Researcher: The target is protein adenylyltransferase.

Target sequence: MLSQELRDSEYFIKVLRQHLPELKEKYSVSYLGIFGSYIRGEQTKDSDLDVLVQFDKKPGLLKYIELENYLSDLLGIKVDLVMKSALKPNIGKRILNEVKTL

Starting binder: SVSEEFVFDFIILFKAYMKAGKRKEAKRLIKDVIGEVNMDELIEQLVEAEKEADEKFGASKELKELVKLVKLFYEEYKNQ

Modelled complex:
Amino acid sequence: MLSQELRDSEYFIKVLRQHLPELKEKYSVSYLGIFGSYIRGEQTKDSDLDVLVQFDKKPGLLKYIELENYLSDLLGIKVDLVMKSALKPNIGKRILNEVKTL
Amino acid sequence: SVSEEFVFDFIILFKAYMKAGKRKEAKRLIKDVIGEVNMDELIEQLVEAEKEADEKFGASKELKELVKLVKLFYEEYKNQ
């Protein structure tokens, strides 16, 4: 039953929601969302999971990469972590319009 | 010199542009940065950050790809 067929966004959303308290406590995550191919239903087996994040306290680079790797391990898929504050309206409009907030 | 905070902010912004499909804007970011800092120094700091991430976490494929793209776009700029 553990199918490695194309997983959809509902699986990743469920797992991430179960871990939100830990992400908030351990990594200062104040916002978490999923966007990209998994939200648009365009994913392939090679697709990364695009995750939008914001923090109460901005981490250093190594802590940021640590979180990205942790999420990849947790979800069993390569996670591409994007900081919400880097998405100015003119560059991030499509992402911000499609993101599923957790 | 190029501060660690500048390096992190650059990484985050460059990644956001590329993820949004804004390749032209990512190249413009490179052009803008060339006027503000020494690009050879920025690239050295990016490589150093990649090495630290590899040592601590064993792999940082996303950072490796980012460094490759930054180098590529900088070379393209120099050849115009």

Modeller: All structures here, and all verdicts on whether binding rises, falls or holds, are computed rather than measured.

Researcher: The first variant has phenylalanine in place of binder Ile12, which touches target Tyr64 and Met83, and arginine in place of Phe57, which lies against target Leu62, Ile65 and Glu66. Tighter or looser binding?

Modeller: Looser, by prediction, so the starting design remains our reference. Phe12 keeps the old contacts and adds target Val82, but Arg57 moves to target Ser72 and forms a salt bridge with Asp73. That pairing may not repay the loss of a ring covering hydrophobic side chains.

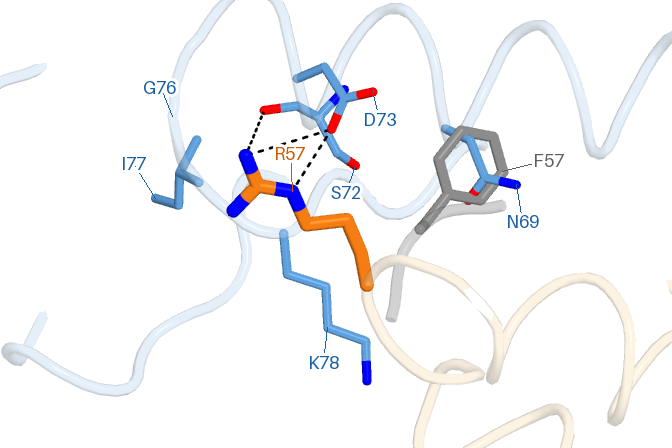
Arginine (orange) in place of binder Phe57 (gray, overlaid on the new pose), with target Asn69, Ser72 and Asp73 (blue). Each close-up shows one of several predicted models, with close polar atoms joined by dashes; a bond that most other predictions lack is treated as absent in the text.

Researcher: Next is lysine in place of binder Ile12, beside target Tyr64 and Met83, with phenylalanine in place of Ser60, a loop residue without a steady contact. Would dropping this variant mean missing a better binder?

Modeller: No, drop it; predicted binding declines sharply. No reliable pose emerges, so the new contacts are unknown. Burying a charge against hydrophobic residues is a plausible cost, though Phe60 could contribute.

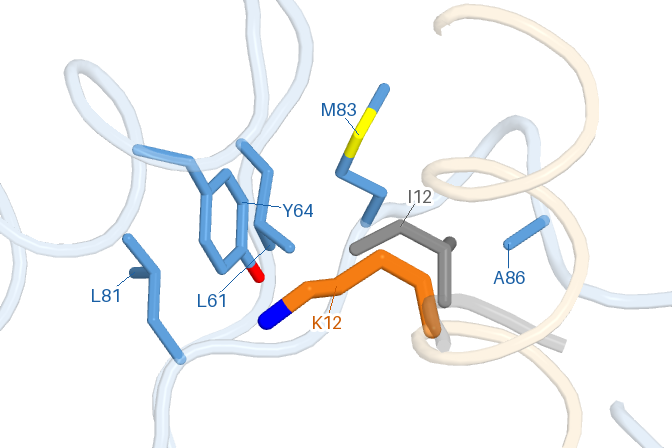
Lysine in place of binder Ile12, with target Tyr64, Met83 and Ala86.

Researcher: Binder Phe8 touches target residues Lys58 through Leu61, plus Tyr64 and Met83, while binder Asp9 pairs with that lysine. Does binding stay intact with serine in place of Phe8, phenylalanine in place of Asp9 and arginine in place of Phe57, over target Ile65?

Modeller: No, modelled binding is badly impaired, and the binder cannot be placed with confidence. Removing two interface rings and a salt bridge together probably leaves too little to hold it.

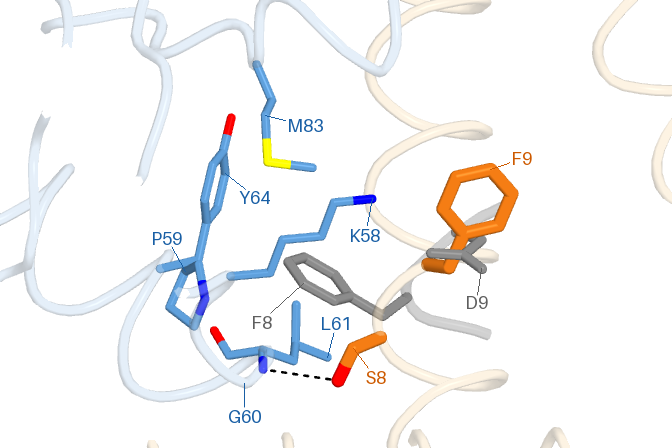
Serine and phenylalanine in place of binder Phe8 and Asp9, with target Lys58, Leu61 and Tyr64.

Researcher: Take valine in place of binder Phe8, at that same patch, tryptophan in place of Ala20 and tyrosine in place of Lys56. Ala20 only grazes target Ile91, Arg94 and Ile95, as Lys56 does target Leu62. Is this likely to hurt?

Modeller: Yes, it is expected to hurt greatly. The pose is too uncertain to show why, but valine may be too short for the patch, or tryptophan too bulky for alanine's space.

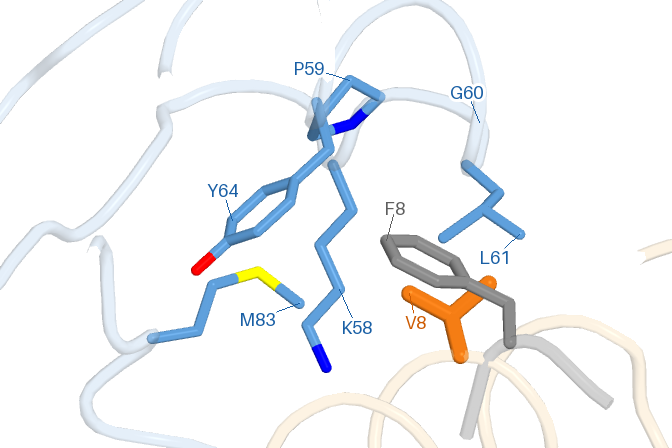
Valine in place of binder Phe8, with target Leu61, Tyr64 and Met83.

Researcher: Now glutamate goes in place of binder Ala16, which touches target Ala86, and lysine in place of Glu62, which pairs with target Lys78 but sits by the acidic Asp48, Glu68 and Asp80. Does this variant outperform the reference?

Modeller: Yes, by a wide predicted margin, and it becomes the reference. Lys62 forms salt bridges with target Glu68 and Asp80, although binder Lys15 loses its bridge to the former. Glu16 rests against target Val82 and Leu87. Turning repulsion into attraction at an acidic patch is a likely explanation, but neither replacement is tested alone.

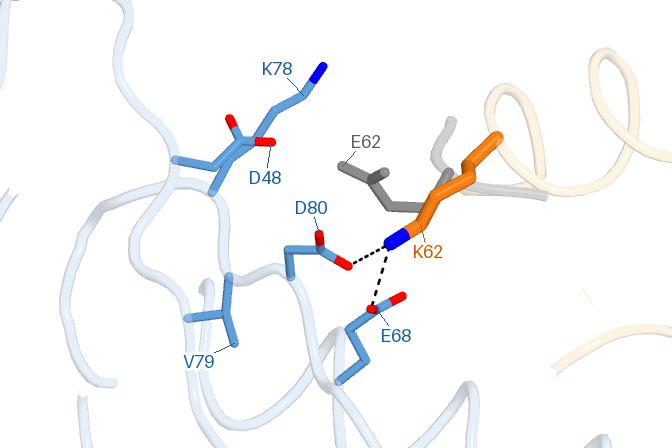
Lysine in place of binder Glu62, with target Asp48, Glu68, Lys78 and Asp80.

Researcher: With Glu16 and Lys62 carried forward, consider methionine in place of binder Ile12, on target Tyr64 and Met83, and arginine in place of Lys22, which just brushes target Asn90. Tighter or looser?

Modeller: Neither, really, in the predictions, so the reference stays. Met12 touches the same residues, suggesting that another flexible hydrophobic chain can fit here. Arg22 meets target Ile91 and hydrogen-bonds to the Asn90 backbone, without evident net benefit.

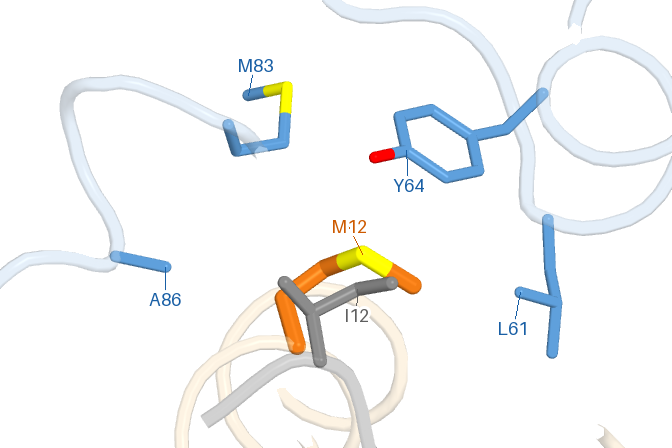
Methionine in place of binder Ile12, with target Tyr64 and Met83.

Researcher: Arginine in place of binder Lys22, near target Asn90, now comes with serine in place of Ala53 and valine in place of Phe57. Ala53 touches target Ile65, and Phe57 covers target Leu62, Ile65 and Glu66. Would I miss a better binder by discarding this?

Modeller: No, computed binding declines. Arg22 touches target Ile91, and Val57 keeps the ring's partners while adding a backbone hydrogen bond to target Asn69, but Ser53 hardly reaches the target. Smaller or more polar side chains probably cover this helix less well.

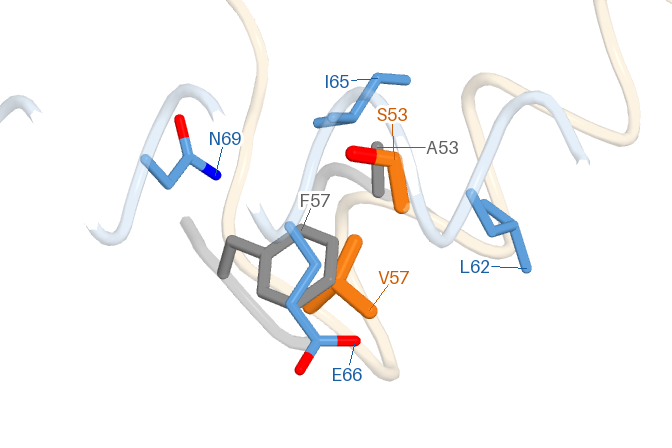
Valine and serine in place of binder Phe57 and Ala53, with target Leu62, Ile65 and Glu66.

Researcher: Binder Glu5 pairs with target Lys58, Glu16 touches target Val82 and Leu87, and Lys19 bridges target Asp50 and Asp80. Does binding survive serine in place of Glu5, lysine in place of Glu16 and methionine in place of Lys19?

Modeller: No, it is predicted to suffer severely, with no dependable pose. Neutral side chains at positions 5 and 19 cannot form those salt bridges, which may explain it, though the charge reversal at 16 could also matter.

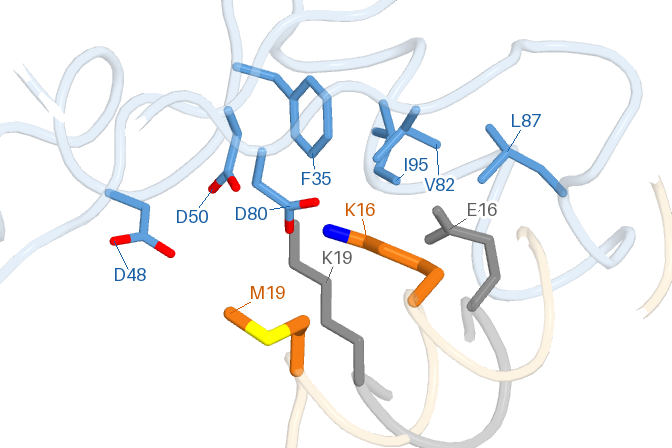
Lysine and methionine in place of binder Glu16 and Lys19, with target Asp50, Asp80, Val82 and Leu87.

Researcher: What about aspartate in place of binder Phe8, now on target Lys58, Leu61, Tyr64 and Met83, with tyrosine in place of Phe57, on target Leu62, Ile65 and Glu66? Is that likely to harm the interaction?

Modeller: Yes, the predicted harm is large, and no trustworthy arrangement appears. I suspect the cost of stripping water from aspartate in a mostly hydrophobic patch, although tyrosine's added hydroxyl cannot be cleared of blame.

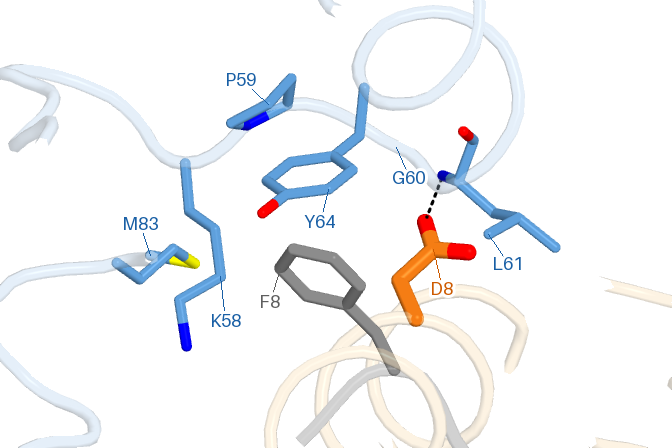
Aspartate in place of binder Phe8, with target Lys58, Leu61, Tyr64 and Met83.

Researcher: Another variant has leucine in place of binder Ile12, against target Tyr64 and Met83, and glycine in place of Phe57, against target Leu62, Ile65 and Glu66. Does it outperform the reference?

Modeller: No, it underperforms heavily in the modelling. Leu12 retains the contacts and adds target Ala86, whereas Gly57 makes no lasting contact. Glycine removes the side chain and tends to loosen helices, making it the likelier cause.

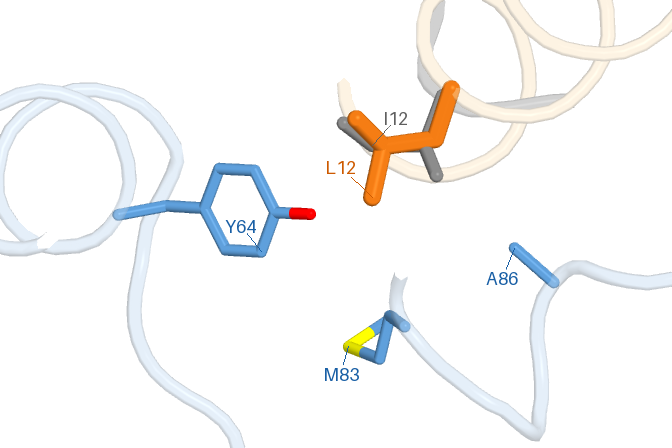
Leucine in place of binder Ile12, with target Tyr64, Met83 and Ala86.

Researcher: Next come leucine in place of binder Phe8, alanine in place of Glu25 and phenylalanine in place of Glu52. Phe8 touches target Lys58, Leu61, Tyr64 and Met83, Glu25 skims target Asn90, and Glu52 meets target Leu62. Tighter or looser?

Modeller: Tighter, as computed, and all three enter the reference. Leu8 keeps the hydrophobic partners and trades target Lys58 for Pro59. Phe52 spreads across target Leu62, Ile65 and Glu66, while Ala25 has no stable contact. Broader cover of that helix and a good fit for leucine may both contribute.

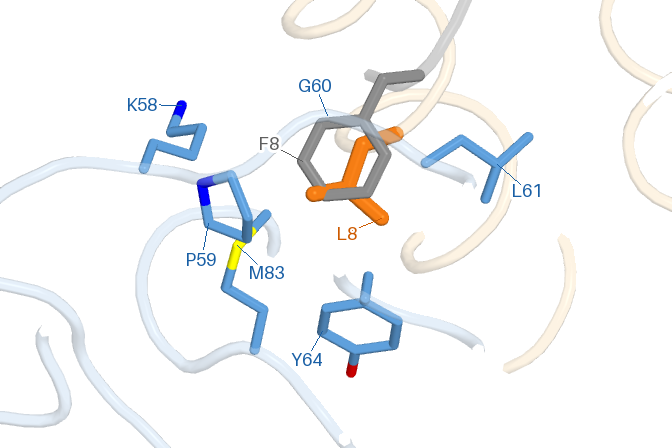
Leucine in place of binder Phe8, with target Pro59, Leu61, Tyr64 and Met83.

Researcher: From there, take phenylalanine in place of binder Leu8 and leucine in place of Phe52, at the patches just described, plus leucine in place of Lys56, now paired with target Glu66. Would skipping this mean missing a better binder?

Modeller: No, expected binding falls steeply. Phe8 returns to its familiar patch, but Leu52 and Leu56 each touch only target Leu62. Losing both the ring's reach at 52 and the salt bridge at 56 probably contributes.

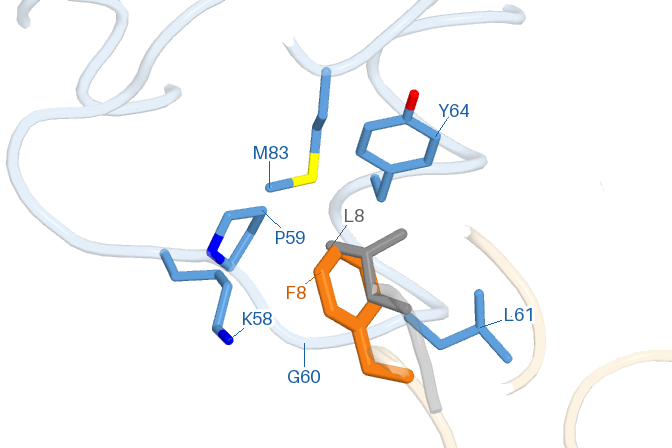
Phenylalanine in place of binder Leu8, with target Lys58, Gly60, Leu61 and Tyr64.

Researcher: Suppose phenylalanine in place of binder Leu8, around target Pro59 and Leu61, comes instead with methionine in place of Ile12, now on target Tyr64 and Ala86. Is binding left intact?

Modeller: No, it is greatly impaired in the prediction. Phe8 gains target Lys58 and Gly60 but loses Pro59, and Met12 touches only target Tyr64. These contacts don't fully explain the drop. The same pair was tolerated before Ala25 and Phe52 arrived, so its fit may depend on the surrounding interface.

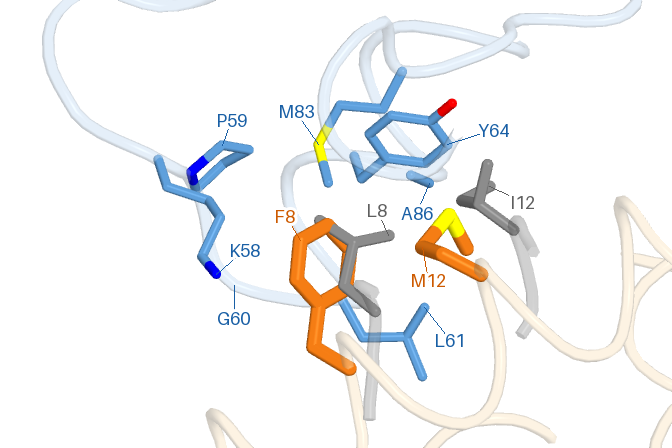
Phenylalanine and methionine in place of binder Leu8 and Ile12, with target Pro59, Tyr64, Met83 and Ala86.

Researcher: Binder Lys15 pairs with target Asp80 and hydrogen-bonds to the target's Leu81 backbone, while binder Ala49 touches target Leu61. Are arginine in place of Lys15 and serine in place of Ala49 likely to hurt?

Modeller: Yes, a large loss is predicted. Both keep their contacts, and Arg15 even adds a bridge to target Glu68. However, binder Glu16 loses target Leu87 and Ile91, and binder Phe52 loses target Ile65. The bulkier arginine, or a hydroxyl against leucine, may disturb the wider fit.

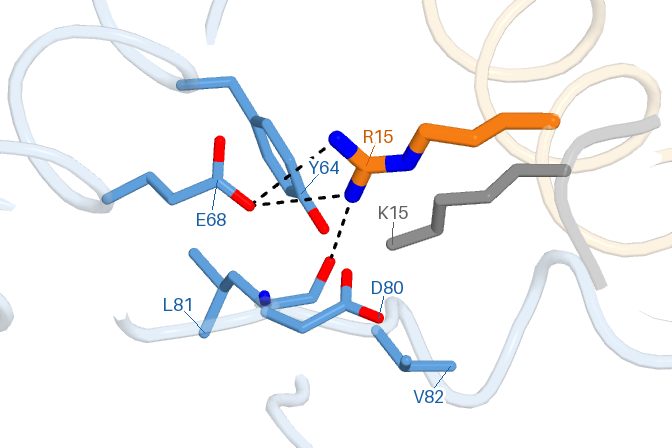
Arginine in place of binder Lys15, with target Glu68, Asp80 and Leu81.

Researcher: Consider leucine in place of binder Ile12, on target Tyr64 and Ala86, with lysine in place of Phe57, now on target Ile65, Glu66 and Asn69. Does this beat the reference?

Modeller: No, its modelled binding is far weaker. Leu12 adds target Met83, but Lys57 only skirts target Asn69 and Asp73. The missing ring is again the likely cost, though leucine is never tested with that ring present.

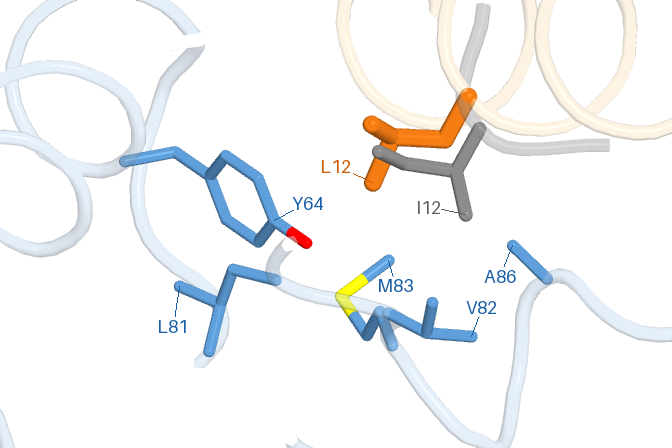
Leucine in place of binder Ile12, with target Tyr64, Met83 and Ala86.

Researcher: Take methionine in place of binder Leu8, on target Pro59, Leu61, Tyr64 and Met83, and isoleucine in place of Phe57, on target Ile65, Glu66 and Asn69. Tighter or looser?

Modeller: Much looser, by prediction. Met8 keeps those partners and adds target Lys58, but Ile57 loses target Glu66, and binder Phe52 slips off target Ile65. Hydrophobicity alone may not replace a broad ring, though methionine could share responsibility.

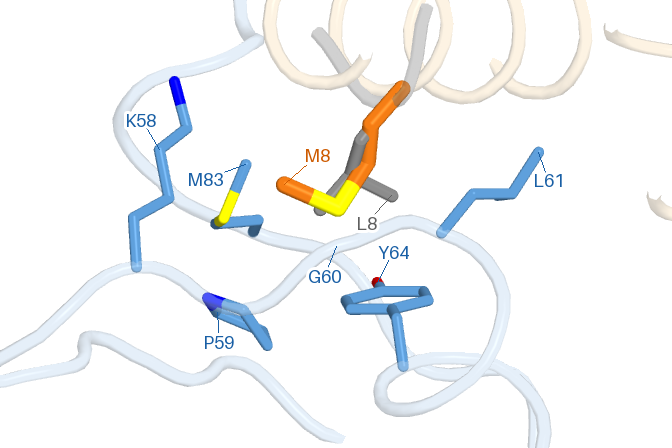
Methionine in place of binder Leu8, with target Lys58, Pro59, Leu61 and Tyr64.

Researcher: Which design comes out best overall?

Modeller: The one carrying Leu8, Glu16, Ala25, Phe52 and Lys62. It is predicted to bind far better than the start, with a confidently modelled interface.

Its sequence: SVSEEFVLDFIILFKEYMKAGKRKAAKRLIKDVIGEVNMDELIEQLVEAEKFADEKFGASKKLKELVKLVKLFYEEYKNQ

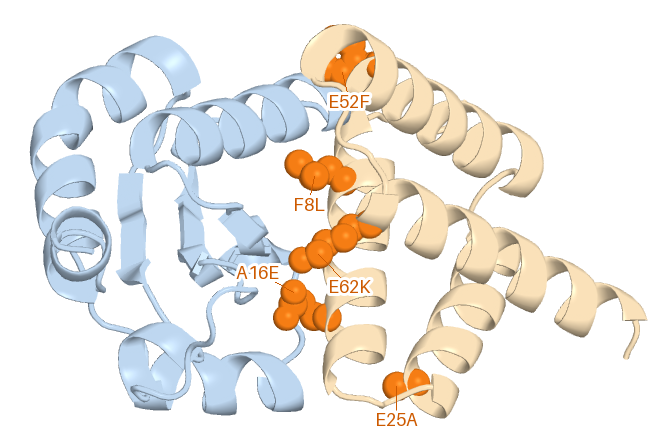
The whole final complex, with the target pale blue, the binder pale orange and side chains that differ from the start as orange spheres.

Researcher: What does this target want from a binder?

Modeller: The predictions favor two hydrophobic areas supported by matched charges. On the binder's first helix, the medium-sized Leu8 and Ile12 cover the surface around target Leu61, Tyr64, Met83 and Ala86. On its third helix, the aromatic Phe52 and Phe57 cover the target helix from Leu62 to Asn69, with small alanines at 49 and 53.

The target's acidic patch of Asp48, Asp50 and Asp80 favors lysines at binder positions 15, 19 and 62. Binder Asp9 pairs with target Lys58, and binder Lys56 with target Glu66. Binder Glu16 reaches target Val82, Leu87 and Ile91, despite lying near the like-charged Asp80.

Since the replacements come in groups, individual preferences remain inferences. The predictions argue against small or polar residues at binder position 8, a charge at 12, giving up Phe57 or removing the lysines facing the acidic patch. Even conservative replacements need checking against the current interface.